# Designing a binder for an alcohol dehydrogenase-like domain

The target is an alcohol dehydrogenase-like N-terminal domain-containing protein from sordariomyceta.

Target sequence: MSTQRNHDGLVLVGARVPYEVRKFPTVSPTGDEIRVNVKWTASTPLDLHQADGGLLVEYPMRTGSTGAGIVVEVGPDVKHFKIGDRVFGFAHQKPEWKTHQEYATAPEWVFGKVR

Starting binder: GADVVEAFGDYSDDFDGGDDFYVISFMFIDDDGDVSFLNLFVARADDDTYDVFVSYLNANTGDVRSFALPEEVTRDELRSLRDDPFELYLIFTQ

Backbone model:
């Protein structure tokens, strides 16, 4: 299964405008990264301020700073998670980490384990 | 010091078990006008206890720090964190 996959994600293209749905590559984790099938996200004060144009925005941008889901792939240096683990986390720094998309890929330190 | 200016909680209805996961998020503004965000990611561990993962973002510097609370918390302890998150905020800002 080495076919490049894409998934849906939300994009803000400007302040106070509707979100757009776009396709993004489903990134394979390397190093200490895990890939999470995102099942839930929260609307946080940060998310609301980004939609309103207040702070921490660089349009166009992928969105979603918080989320929870199931680990579906792990990179070779991952130490704390395995496929099938339920996780939650804060995904701020890079577009592929964001949680308003079907799959988020980020270093394992971004996440905590759900029991 | 700093004050909480916005706070809310949310729940996952789509994650196995329904109400087993939620987030409590706080926005702080300090005396210098710097903005930061503190998030408590909460997952039920047992009938009366919860695991908590804490994240902090300084919106002015972009600094992100996080850690899991070392022990499960009771519902009363979780409510105390929700009602007064200032001690956690100080961990990240001291």
């Amino acid at each position: 299964m080495s076919t490049q996959r894409n998934h849906d994600g939300l994009v803000l293209v400007g302040a106070r405008v509707p979100y757009e749905v776009r396709k993004f590559p489903t990134v394979s984790p390397t190093g200490d990264e895990i890939r999470v099938n995102v099942k839930w996200t929260a609307s946080t004060p940060l998310d609301l301020h980004q939609a309103d144009g207040g702070l921490l925005v660089e349009y166009p941008m992928r969105t979603g700073s918080t989320g929870a889901g199931i680990v579906v792939e792990v990179g070779p240096d991952v130490k704390h998670f395995k496929i099938g683990d339920r996780v939650f986390g804060f995904a701020h720094q890079k577009p592929e980490w964001k949680t308003h998309q079907e799959y988020a890929t980020a270093p394992e330190w971004v996440f905590g384990k759900v029991r | 010091g700093a004050d909480v200016v916005e706070a809310f909680g949310d729940y996952s209805d789509d994650f196995d078990g329904g109400d087993d996961f939620y987030v409590i998020s706080f926005m702080f503004i300090d005396d210098d006008g710097d903005v930061s965000f503190l998030n408590l990611f909460v997952a039920r561990a047992d009938d009366d206890t919860y695991d908590v993962f804490v994240s902090y973002l300084n919106a002015n510097t972009g600094d992100v720090r996080s850690f899991a609370l070392p022990e499960e918390v009771t519902r009363d302890e979780l409510r105390s964190l929700r009602d007064d998150p200032f001690e956690l905020y100080l961990i990240f800002t001291q």

All structures and binding effects here are predictions from computer models, not measurements.

## The central strands and their neighbors

Problem: Would mutating N to S at position 39 and V to H at position 64 make the starting binder better?

Solution: Probably not; it looks worse, so the start remains the running best. Binder N39 originally grazes target T44, T66 and F90, while V64 rests against target F90, H92 and Q93. The variant cannot be placed reliably, so contacts cannot explain the decline.

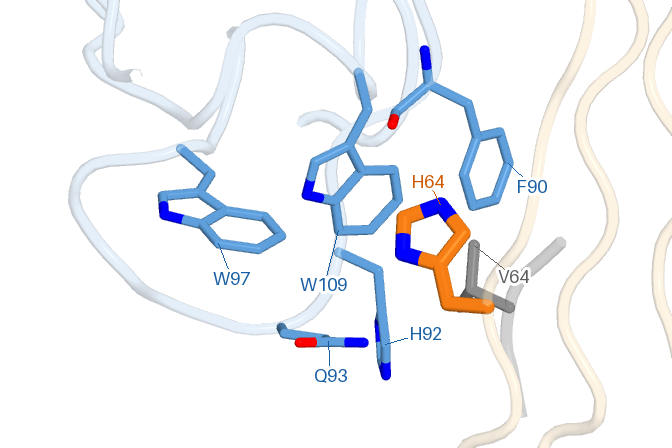
V to H at position 64 near target F90, H92 and Q93, with the old side chain gray, the new one orange and target residues blue. In every panel, a dashed line is a polar contact in that particular model; the text counts only contacts that most of the models share.

Problem: With S to G at position 12 and F to L at position 41, which way does binding move?

Solution: Upward: predicted binding improves, and both mutations are kept. Binder position 12, in a loop, gives up a faint contact with target W40. L41 retains target T66, F88 and G89 but leaves F90. Leucine may fit more comfortably than a rigid ring, though neither mutation is isolated.

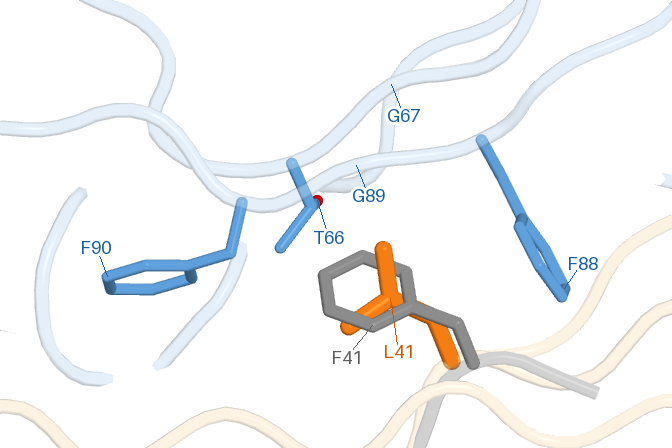
F to L at position 41, with target T66, F88, G89 and F90.

Problem: How does V to L at position 23, with L to F at position 57, stack up against the running best?

Solution: Behind it, by prediction. Binder L23 trades target W40 for T44 and F90, while F57 trades target F90 for L46. Binder E6 also loses its hydrogen bond to target H49, suggesting that the added bulk shifts the interface.

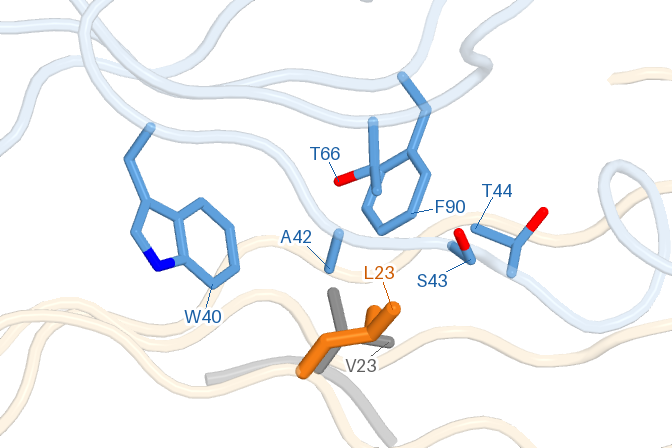
V to L at position 23, with target W40, A42, T44 and F90.

## The first strand and the interface edges

Problem: Would E to I at position 6 and F to L at position 8 make the binder better?

Solution: Probably not; it looks far worse. Binder E6 normally hydrogen-bonds to target H49, and F8 lies against target S43 and P45. Isoleucine's side chain cannot make that bond, which may contribute, but the variant's placement is too uncertain to tell.

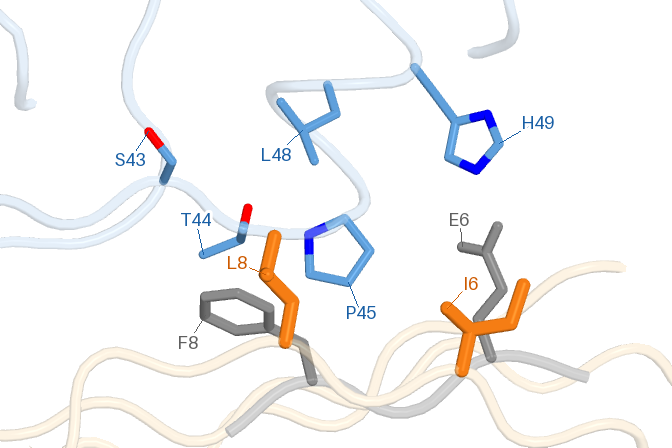
E to I at position 6 and F to L at position 8, with target S43, P45 and H49.

Problem: For E to S at position 6 alone, what is the direction of any change in binding?

Solution: Downward: predicted binding deteriorates. Binder S6 only brushes target P45 and loses both the bond and the packing with H49. Serine is polar but apparently lacks glutamate's reach.

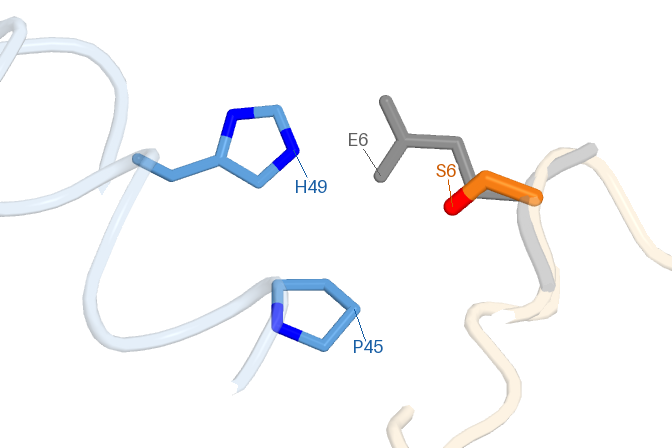
E to S at position 6, with target P45 and H49.

Problem: How does Y to V at position 22, with D to E at position 51, compare with the running best?

Solution: It is predicted to fall behind. Binder position 22 loses a marginal contact with target W40. E51 keeps the hydrogen bond to the backbone of target R115 but loses aspartate's salt bridge. The longer side chain may misplace the charge, although either mutation could be responsible.

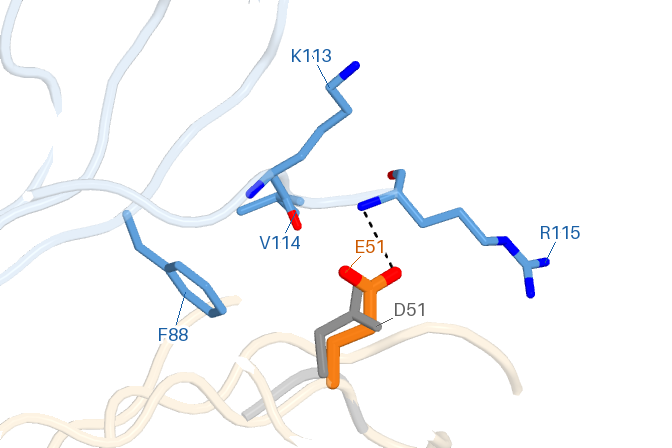
D to E at position 51, with target V114 and R115.

Problem: Would F to L at position 21 and V to W at position 23 make the binder better?

Solution: Probably not; it looks worse. Binder F21 normally meets target W40, A68 and V114, and V23 meets W40 and A42. Tryptophan might crowd valine's spot, but no dependable arrangement emerges to check this.

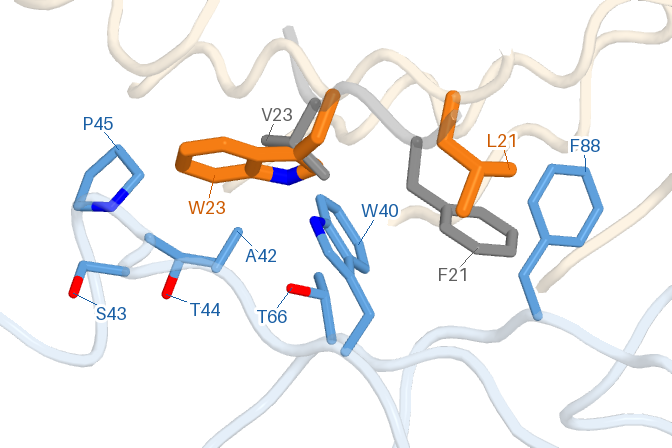
F to L at position 21 and V to W at position 23, with target W40 and A42.

Problem: With F to S at position 8 and D to P at position 10, which way does binding move?

Solution: Upward in the prediction, and both mutations carry forward. Binder S8 keeps target P45 but releases S43, so a ring seems unnecessary here. Position 10 stays off the target, though proline may stiffen its loop. Binder V64 also gains contact with target W109.

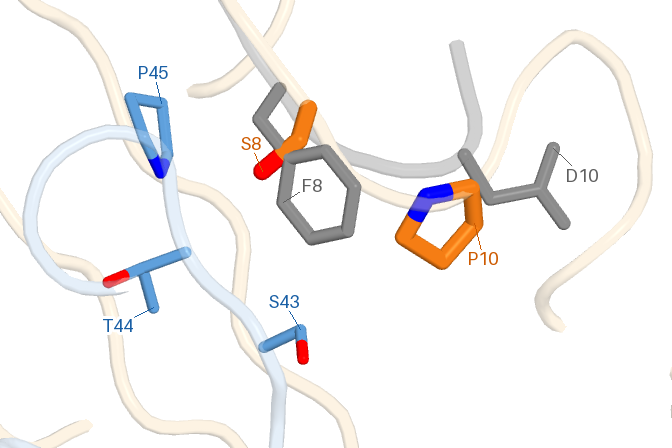
F to S at position 8 and D to P at position 10, with target S43 and P45.

## The middle of the sheet and its loops

Problem: How does V to I at position 42, with S to A at position 55, stack up against the running best?

Solution: Ahead of it in the model, so both mutations stay. Binder position 42 still skims target F88, and position 55 still touches target F90. Removing a hydroxyl beside that nonpolar ring may help, as may a new hydrogen bond from binder S66 to the backbone of target W109.

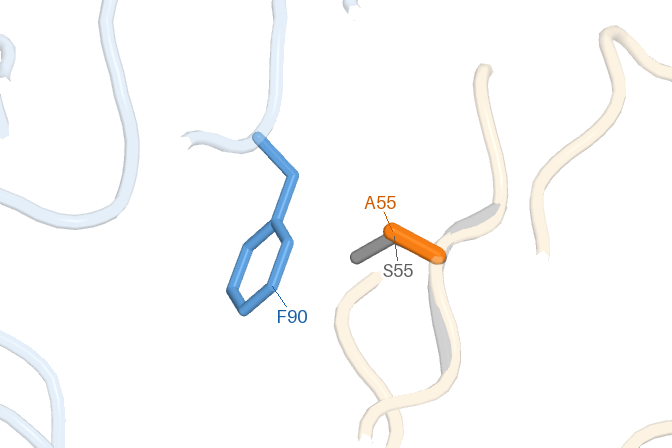
S to A at position 55, with target F90.

Problem: Would A to L at position 45 make the binder better?

Solution: Probably, yes, and it joins the running best. Binder A45 makes no lasting contact, whereas leucine just reaches target V114 and R115. Binder D51 also gains target F88. The longer nonpolar side chain plausibly extends the interface's edge.

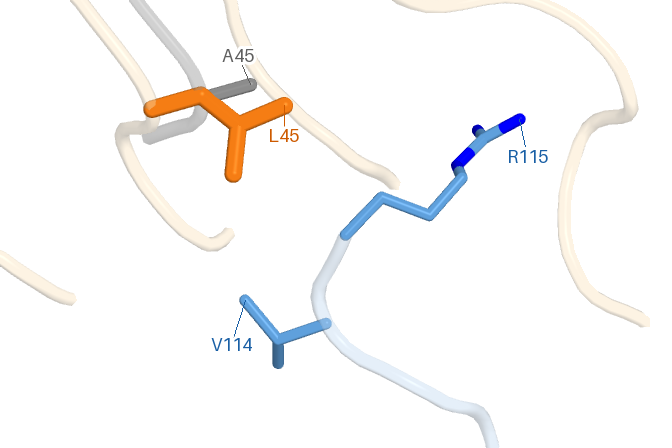
A to L at position 45, with target V114 and R115.

Problem: With D to E at position 13 and N to D at position 39, which way does binding move?

Solution: No directional change is predicted, so neither is kept. Binder loop position 13 stays clear of the target. D39 adds target T66 to its F90 contact, while binder F53 loses target V110, perhaps an even exchange.

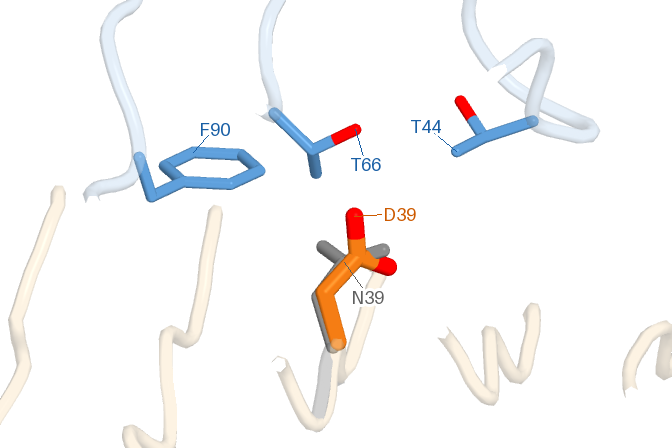
N to D at position 39, with target T66 and F90.

Problem: How does P to E at position 10, with P to D at position 70, compare with the running best?

Solution: Roughly level in the model, and neither is adopted. Binder position 10 remains out of contact. Position 70 hydrogen-bonds to target R115 through its own backbone in both designs, which may explain why its side chain matters little.

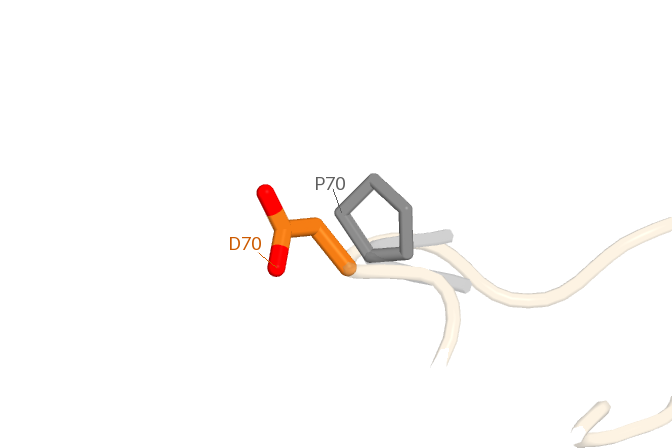
P to D at position 70, with no target residue close enough to draw.

Problem: Would L to A at position 41 and N to R at position 60 make the binder better?

Solution: Probably not; it looks worse. Binder A41 keeps target F88 but loses T66 and G89, while position 60 engages nothing either way. Alanine likely leaves a gap that new hydrogen bonds from binder N39 to target S65 and T66 cannot offset.

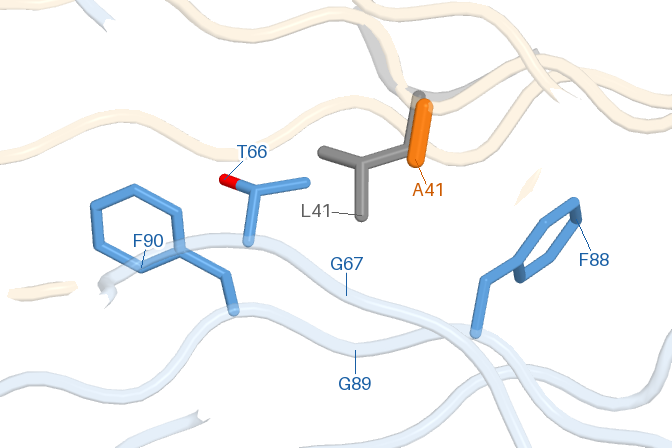
L to A at position 41, with target T66, F88 and G89.

## Across the sheet's binding face

Problem: With E to R at position 6 and L to I at position 57, which way does binding move?

Solution: Sharply downward, by prediction. Binder I57 adds target L46 and L56 to F90 and H92, but R6 scarcely meets target H49 and loses the hydrogen bond. Given the serine result, that loss is the likelier cause.

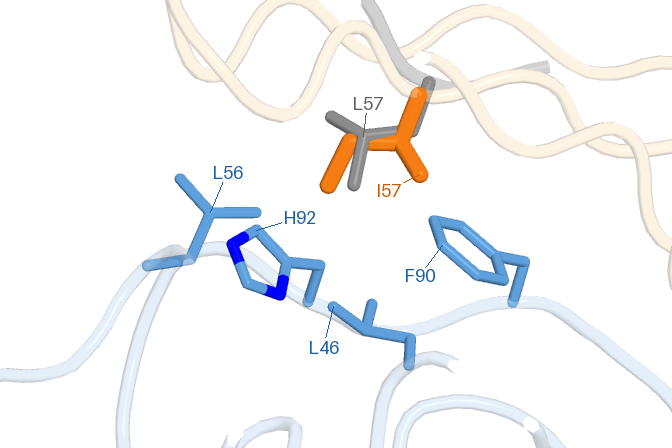
L to I at position 57, with target L46, L56, F90 and H92.

Problem: How does M to Y at position 27, with S to M at position 66, stack up against the running best?

Solution: Far behind it in the model. Binder Y27 still meets target H49, and M66 expands from a light touch on target W109 to lie against F90, W109 and V110. However, binder E6 loses packing with H49, and F53 loses target G89 and V110. The larger side chains may displace useful neighbors.

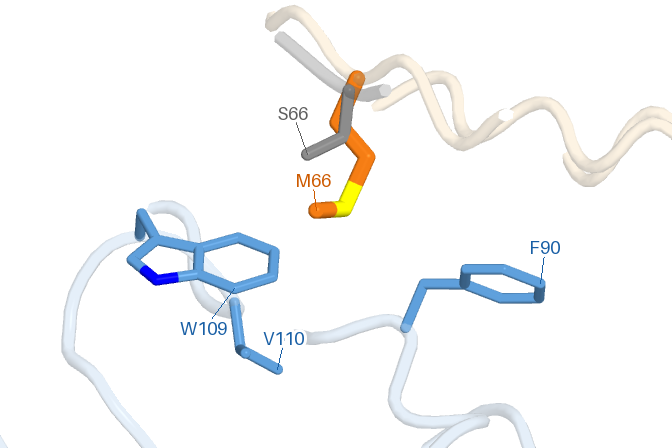
S to M at position 66, with target F90, W109 and V110.

Problem: Would F to L at position 21 alone make the binder better?

Solution: Probably not; it looks worse. Binder L21 keeps target W40 but loses A68. Phenylalanine's broad ring seems to cover this nonpolar patch more fully.

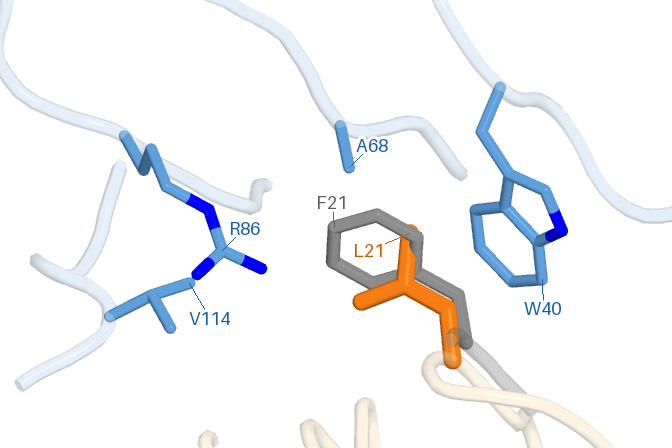
F to L at position 21, with target W40 and A68.

Problem: For P to E at position 10 alone, what is the direction of any change in binding?

Solution: None is predicted, and proline stays. Neither residue holds a contact with the target, so proline's rigidity appears dispensable in this binder loop.

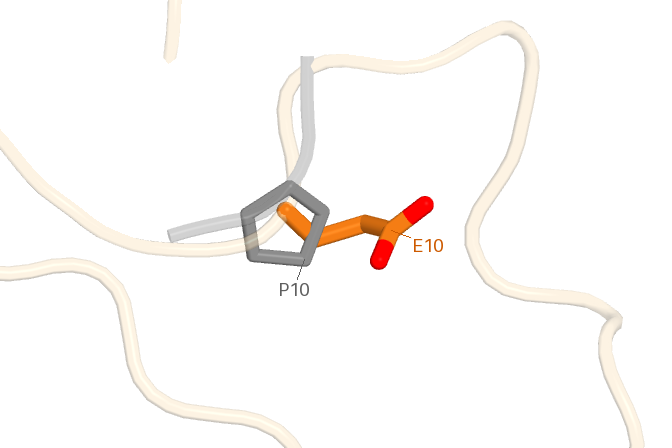
P to E at position 10, with no target residue close enough to draw.

Problem: How does A to L at position 43, with F to E at position 53, compare with the running best?

Solution: It is predicted to trail by a wide margin. Binder L43 keeps alanine's partners, target F88 and V114. F53 spans target F88, G89, V110, F111 and G112, but E53 retains only F88. Replacing a ring with a charge on this nonpolar surface is the probable cause.

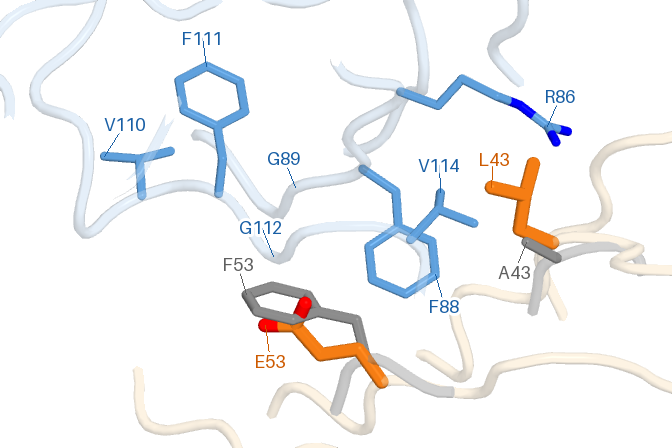
A to L at position 43 and F to E at position 53, with target F88, V110, F111 and V114.

Problem: Would N to F at position 39 and L to I at position 40 make the binder better?

Solution: Probably, yes, and both are kept. Binder N39 meets only target F90, whereas F39 also reaches T44 and L46. Position 40 stays off the target. The ring likely fills nonpolar space, outweighing contacts that binder S25 and F37 lose around target P45, though it is not tested alone.

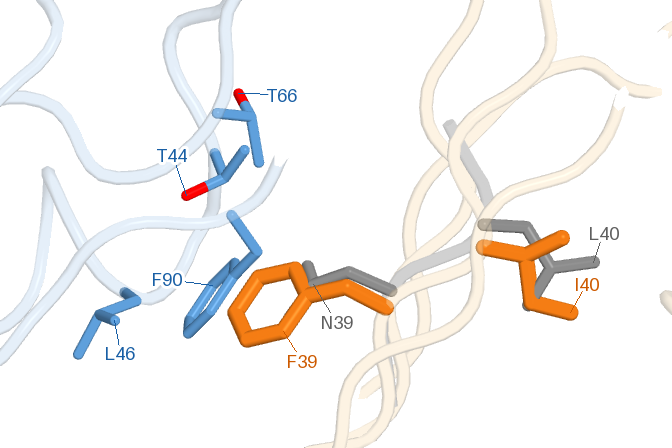
N to F at position 39 and L to I at position 40, with target T44, L46 and F90.

## What the target asks of a binder

This last variant is the overall best, predicted to bind far better than the start, with a confidently modelled interface.

Final binder: GADVVEASGPYGDDFDGGDDFYVISFMFIDDDGDVSFLFILIARLDDDTYDVFVAYLNANTGDVRSFALPEEVTRDELRSLRDDPFELYLIFTQ

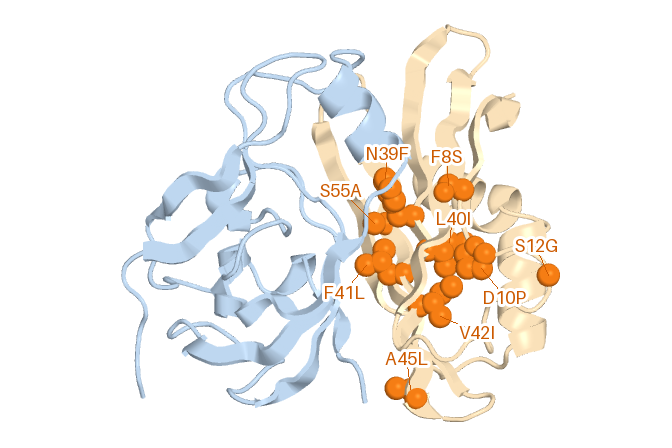
The final complex, with the target pale blue, the binder pale orange and side chains that differ from the start as orange spheres.

The predictions favor a largely nonpolar binder sheet over target W40, L46, F88 and F90. They favor aromatic rings at binder positions 21, 39 and 53, leucine at 41 and 45, and small side chains at 8 and 55, though several of these preferences rest on paired mutations. At the edges, they favor binder E6 bonding to target H49 and binder D51 meeting target R115.

They weigh against replacing E6, shrinking position 21 or 41, and placing a charge at 53. Extra bulk at 23, 27 or 66 appears only in poorer variants, so added contacts are worth pursuing only where they leave the main ones intact.